Student: A tryptophan sits in a loop at this site on a putative low molecular weight phosphotyrosine protein phosphatase from Parabasalia. How does our 65-residue minibinder meet it?

The target: MSTSPPRVLFVCLGNIIRSPLCEGYLRHKFVNKVIVDSAACTHDDLGQHPDKYSCKIAREQGFDISSHISKLIKKTDFYDFDIIVSLEKYVQRSLERKKPNDAKCKIVEFAPGVDIINPWCGGLEEFRDMNTQIQKYFPAFIENNLPQLLQ

The starting binder: QRIDADVSKELVGSTLTVTIRFSAGSVSREYVIKRPYKPGGLSQEAIAARLEREARYRFLDILRQ

Tutor: All structures and binding effects here are computed, not measured. That tryptophan is the target's W120, and the binder touches it with L42 from a loop and R50 and L51 from its helix. The helix also meets the target's acidic D44 and D45, then its Y90 and R93. Each step edits the best design so far, the parent sequence.

Student: The first step is L51→Y, replacing the helix leucine that lies against target W120. Would you keep it or drop it?

Tutor: Drop it; predicted binding suffers badly. No reliable bound arrangement emerges, so contacts cannot explain the loss. The larger ring may be hard to accommodate in this sequence.

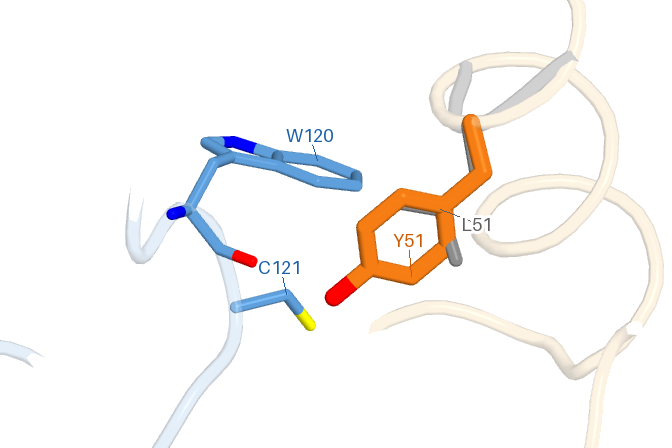
L51→Y overlaid on the parent's pose near target W120 and C121, with the old side chain gray, the new one orange and target residues blue. Each close-up shows one of several predicted models, with close polar atoms joined by dashes; only those that persist from model to model count as bonds in the text.

Student: Binder P36, in the third strand, rests on target G122, while the terminal Q65 grazes target R93. How do you rate P36→A + Q65→W?

Tutor: Harmful, most likely. The binder's modelled placement becomes uncertain. Losing proline's rigidity or adding a bulky ring could be responsible, but the edits cannot be separated.

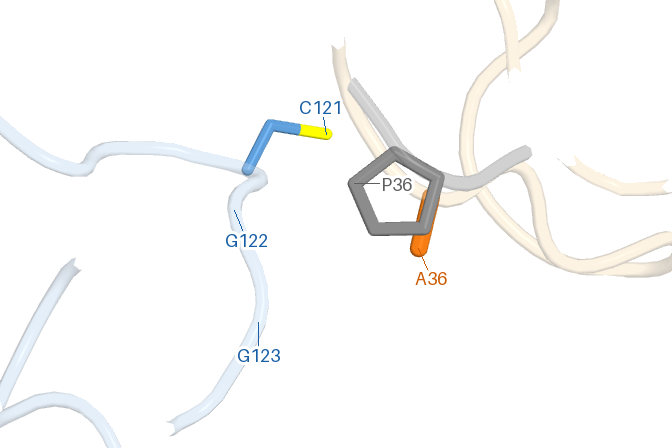
P36→A beside target C121, G122 and G123.

Student: R58, on the binder's helix, only brushes target D115. What consequence does R58→Y have?

Tutor: Predicted binding becomes stronger, and this becomes the parent sequence. Y58 hydrogen-bonds to target E88 and lies against both E88 and Y90. Target D44 gains a hydrogen bond from binder Y57 while losing its salt bridge to binder R50. The ring probably fills a surface that arginine left largely unused.

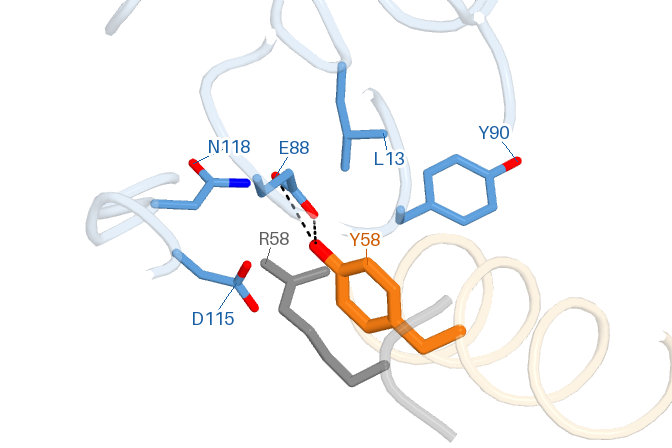
R58→Y among target L13, E88, Y90, D115 and N118.

Student: Binder R50 still forms a salt bridge with target D45 and leans on W120. Can you summarise the consequence of R50→Q?

Tutor: Greatly reduced binding is predicted, with no dependable pose. Glutamine is shorter and neutral, so it probably serves this acidic patch poorly.

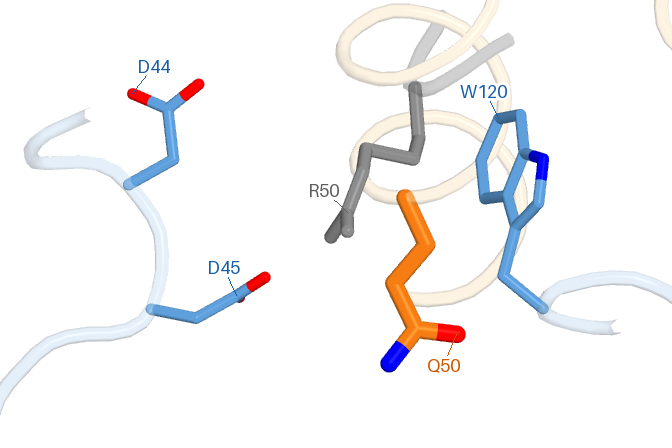
R50→Q near target D44, D45 and W120.

Student: In the binder's third strand, R35 hydrogen-bonds to the backbone of target N118 and W120 and touches C121. Is R35→V favourable or unfavourable?

Tutor: Unfavourable, by the prediction. Valine still touches target C121, but the hydrogen bonds vanish, as does binder L51's contact with W120. A short hydrocarbon side chain cannot donate hydrogen bonds, which likely explains the loss.

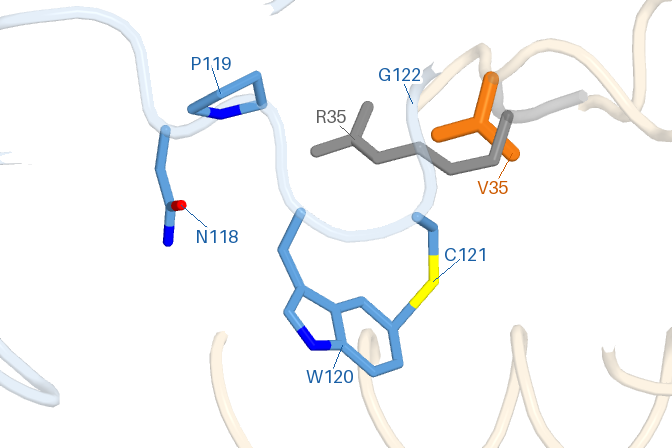
R35→V beside the target loop from N118 to G122.

Student: D61, late in the binder's helix, contacts target Y90 and forms salt bridges with R93 and R97. Is binding increased, decreased or unchanged by D61→P?

Tutor: Sharply decreased in the model, which finds no convincing complex. Proline removes the negative charge and tends to break helices; either could matter.

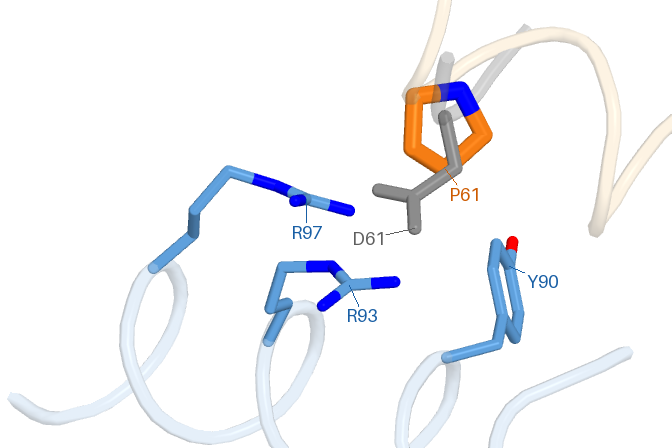
D61→P overlaid on the parent's pose near target Y90, R93 and R97.

Student: L51→V shortens the binder leucine that touches target W120. Keep or drop?

Tutor: Drop it; binding is expected to suffer. V51 makes no lasting contact with the target, presumably because it cannot reach the tryptophan.

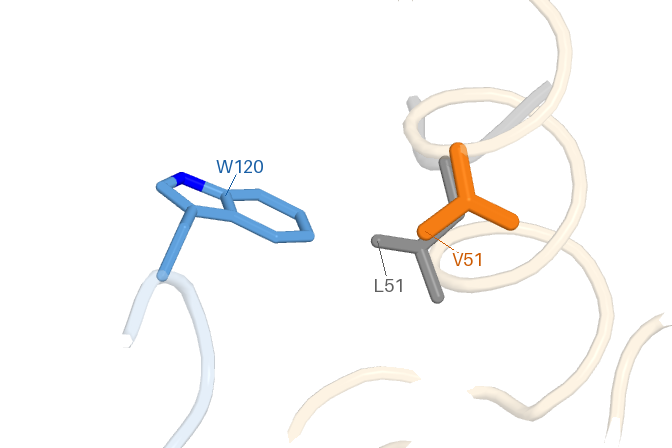
L51→V beside target W120.

Student: Binder Y58 sits against target E88 and Y90, hydrogen-bonding to the glutamate. How would you rate Y58→N?

Tutor: Very harmful, most likely; the prediction no longer settles on a pose. Asparagine can hydrogen-bond too, so tyrosine's reach and broad ring seem to be what count.

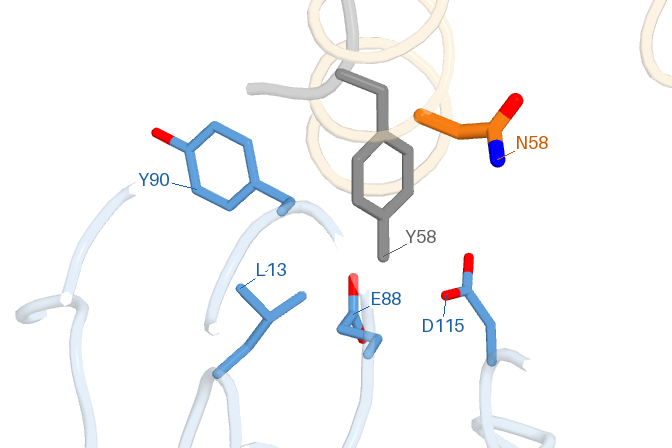
Y58→N near target L13, E88, Y90 and D115.

Student: What does R50→F do, replacing the arginine that contacts target D45 and W120?

Tutor: Modelled binding becomes weaker. F50 lies against target W120 and C121, and binder R53 takes over the salt bridge to D45, but binder L42 and L51 lose touch with W120. The ring apparently cannot replace all that arginine offers.

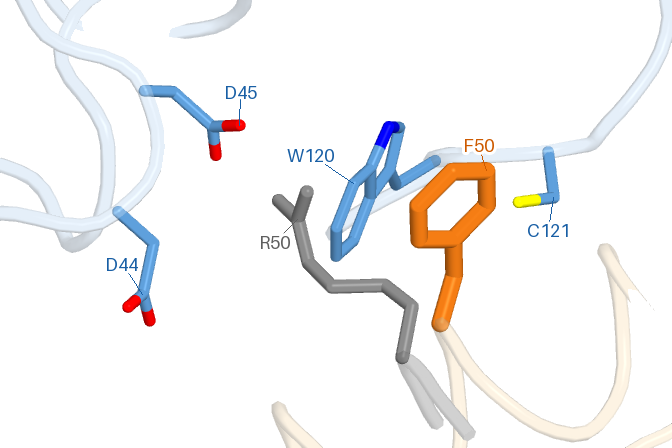
R50→F among target D44, D45, W120 and C121.

Student: R35→N + Y58→N changes both the arginine bonded to the backbone of target N118 and W120 and the tyrosine against target E88 and Y90. Your summary?

Tutor: Much reduced binding is expected, and the binder has no clear placement. Y58→N alone already causes a large loss, so this says little about R35→N.

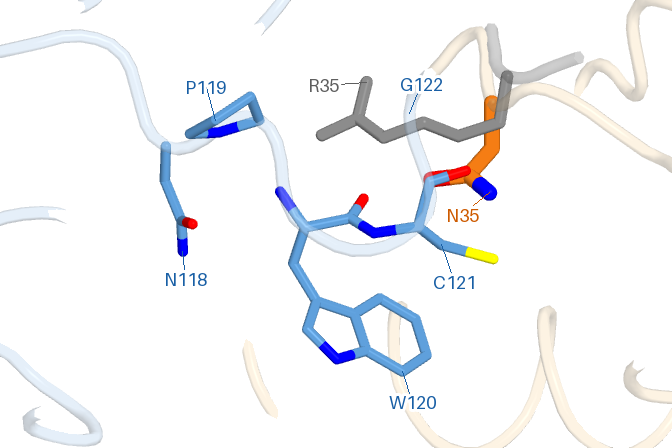
R35→N overlaid on the parent's pose beside target N118 to G122.

Student: E54, in the middle of the binder's helix, hydrogen-bonds to target N118. Is E54→K favourable or unfavourable?

Tutor: Strongly unfavourable in the prediction, leaving no trustworthy contacts to inspect. One possibility is that a positive charge sits poorly near target R18.

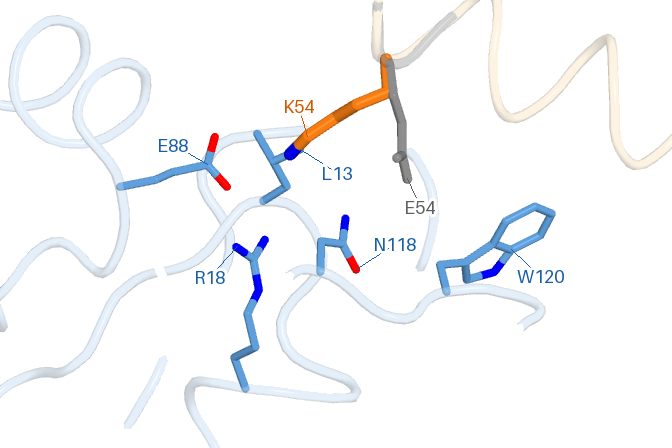
E54→K overlaid on the parent's pose near target L13, R18, E88, N118 and W120.

Student: How would you classify R50→K, again at the arginine between target D45 and W120?

Tutor: Predicted binding is essentially unchanged, and the parent sequence retains arginine. The contacts shift as with phenylalanine: K50 touches target W120 and C121, binder R53 pairs with D45, and binder L42 and L51 leave W120. Since lysine fares better with similar contacts, positive charge near the acidic patch is probably useful in itself.

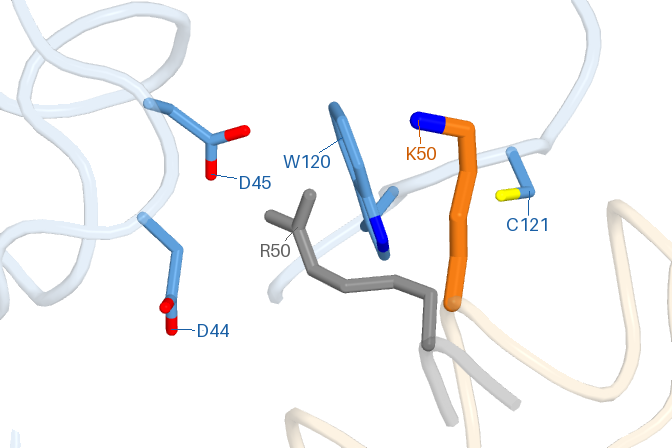
R50→K among target D44, D45, W120 and C121.

Student: L51→Y comes up again, replacing the leucine against target W120, now with Y58 in the binder. Would you keep it?

Tutor: Keep it; predicted binding improves, and Y51 joins the parent sequence. It lies against target W120 and hydrogen-bonds to its backbone, which plausibly explains the gain. Binder R35 also picks up target P119, while binder E54 loses its bond to N118. Only R58→Y distinguishes this from the first step, so the edit's value depends on its background. Perhaps Y58 steadies the helix on the target enough for Y51 to fit.

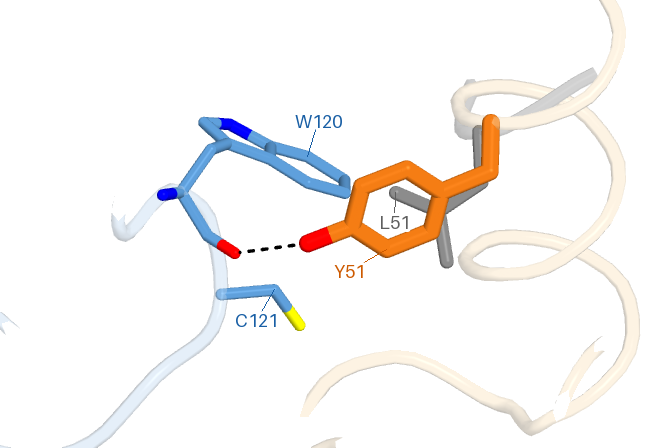
L51→Y beside target W120 and C121.

Student: V27, in the binder's third strand, has no persistent contact with the target. How do you rate V27→T?

Tutor: Neutral, most likely, as the prediction hardly moves. Threonine is similar in shape and does not engage the target either. Valine stays.

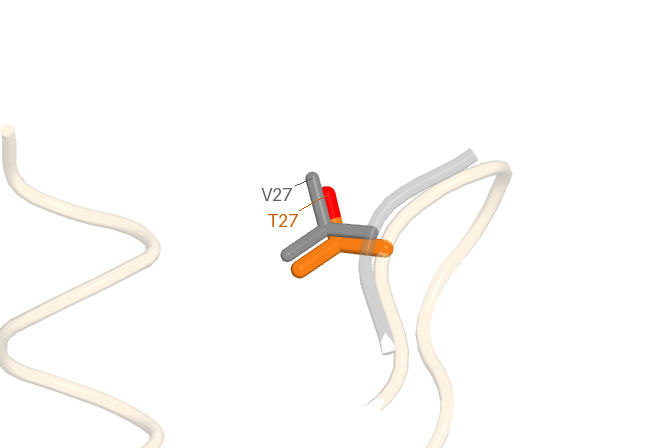
V27→T, with no target residue close enough to draw.

Student: What follows from R50→W, putting an indole where arginine meets target D45 and W120?

Tutor: Computed binding becomes far weaker, without a well-defined complex. The charge is gone, and the bulky ring may also crowd the target's tryptophan.

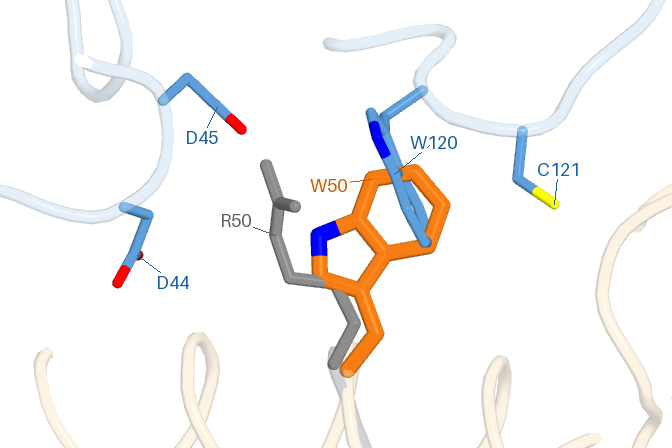
R50→W overlaid on the parent's pose near target D44, D45, W120 and C121.

Student: And how would you summarise R50→H, at that same contact with target D45 and W120?

Tutor: Reduced binding, in the model. H50 touches target W120 but makes no salt bridge. Binder E54 regains its bond to target N118, and binder R35 loses P119. Histidine is short and mostly uncharged, so this fits a preference for positive charge.

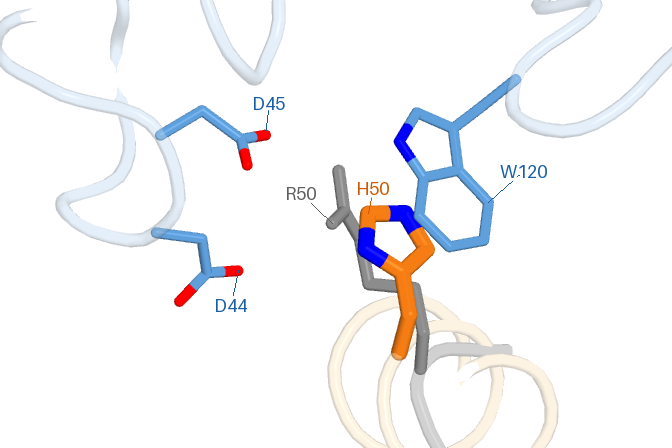
R50→H near target D44, D45 and W120.

Student: Is R50→P favourable or unfavourable, at this helix position facing target D45 and W120?

Tutor: Very unfavourable, as computed, and the docking becomes uncertain. Proline lacks the charge and probably distorts the helix as well.

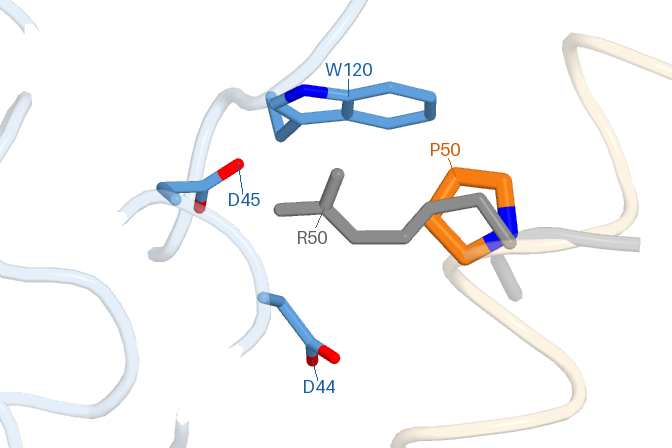
R50→P overlaid on the parent's pose near target D44, D45 and W120.

Student: The binder's loop residue L42 touches target W120. Its helix residue Y57 lies against target T42, D44 and Y90 and hydrogen-bonds to D44. How do you classify L42→M + Y57→F?

Tutor: Predicted binding is greatly decreased, with no credible pose. Phenylalanine lacks the hydroxyl for that hydrogen bond, and flexible methionine may fit the tryptophan less well, but neither edit can be blamed alone.

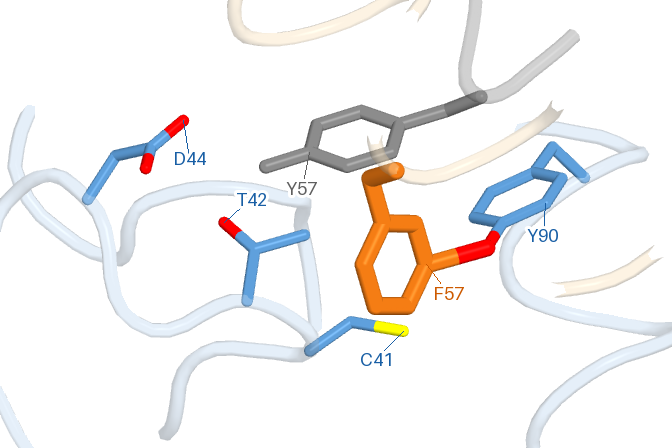
Y57→F among target C41, T42, D44 and Y90.

Student: Binder S28, in the third strand, has no stable target contact, and E54 now only skims target L13 and N118. Would you keep or drop S28→A + E54→Y?

Tutor: Keep it; modelled binding improves, and both edits carry forward. A28 stays out of contact, while Y54 settles against target L13 and W120. Covering those nonpolar side chains is a plausible reason, though neither edit is tested alone.

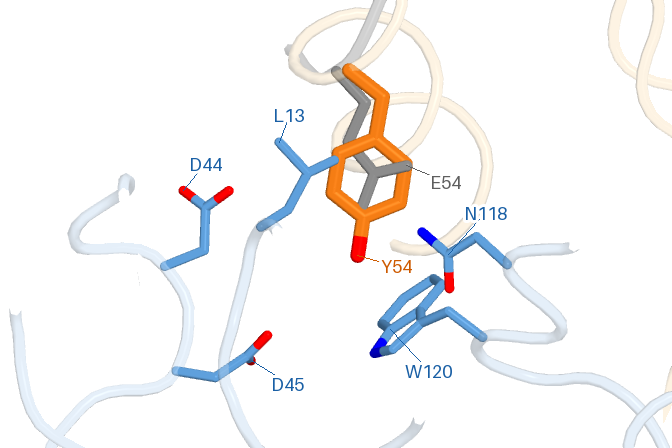
E54→Y among target L13, D44, D45, N118 and W120.

Student: Which design is best overall?

Tutor: The one carrying S28→A + L51→Y + E54→Y + R58→Y. It is predicted to bind far better than the start, with a confidently modelled interface.

Its sequence: QRIDADVSKELVGSTLTVTIRFSAGSVAREYVIKRPYKPGGLSQEAIAARYERYARYYFLDILRQ

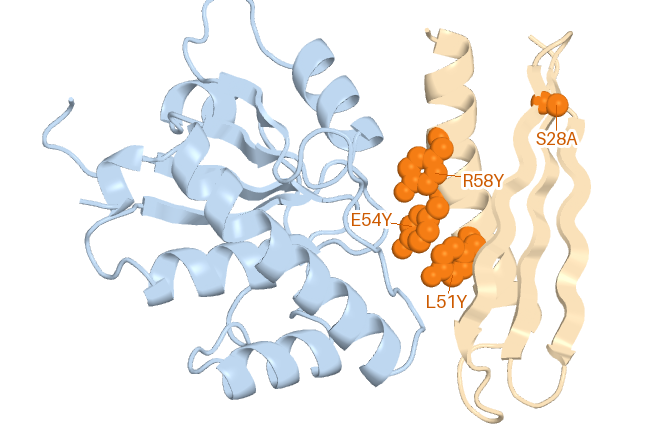
The whole final complex, with the target pale blue, the binder pale orange and side chains that differ from the start as orange spheres.

Student: So what does this target want from a binder?

Tutor: The predictions favour surrounding target W120, here with binder L42, R50, Y51 and Y54, while a long hydrogen-bond donor, binder R35, holds that loop's backbone. They favour tyrosines along the helix where a ring can pack and a hydroxyl can bond: Y58 at target E88 and Y90, and probably Y57 at target D44. Binder Y51 helps only once Y58 is present.

They also favour matching charges, with arginine or lysine at binder position 50, alongside R53, facing target D44 and D45, and binder D61 facing target R93 and R97. They disfavour uncharged replacements at binder position 50, lysine at 54, short side chains at 35, 51 and 58, and proline in the binding helix.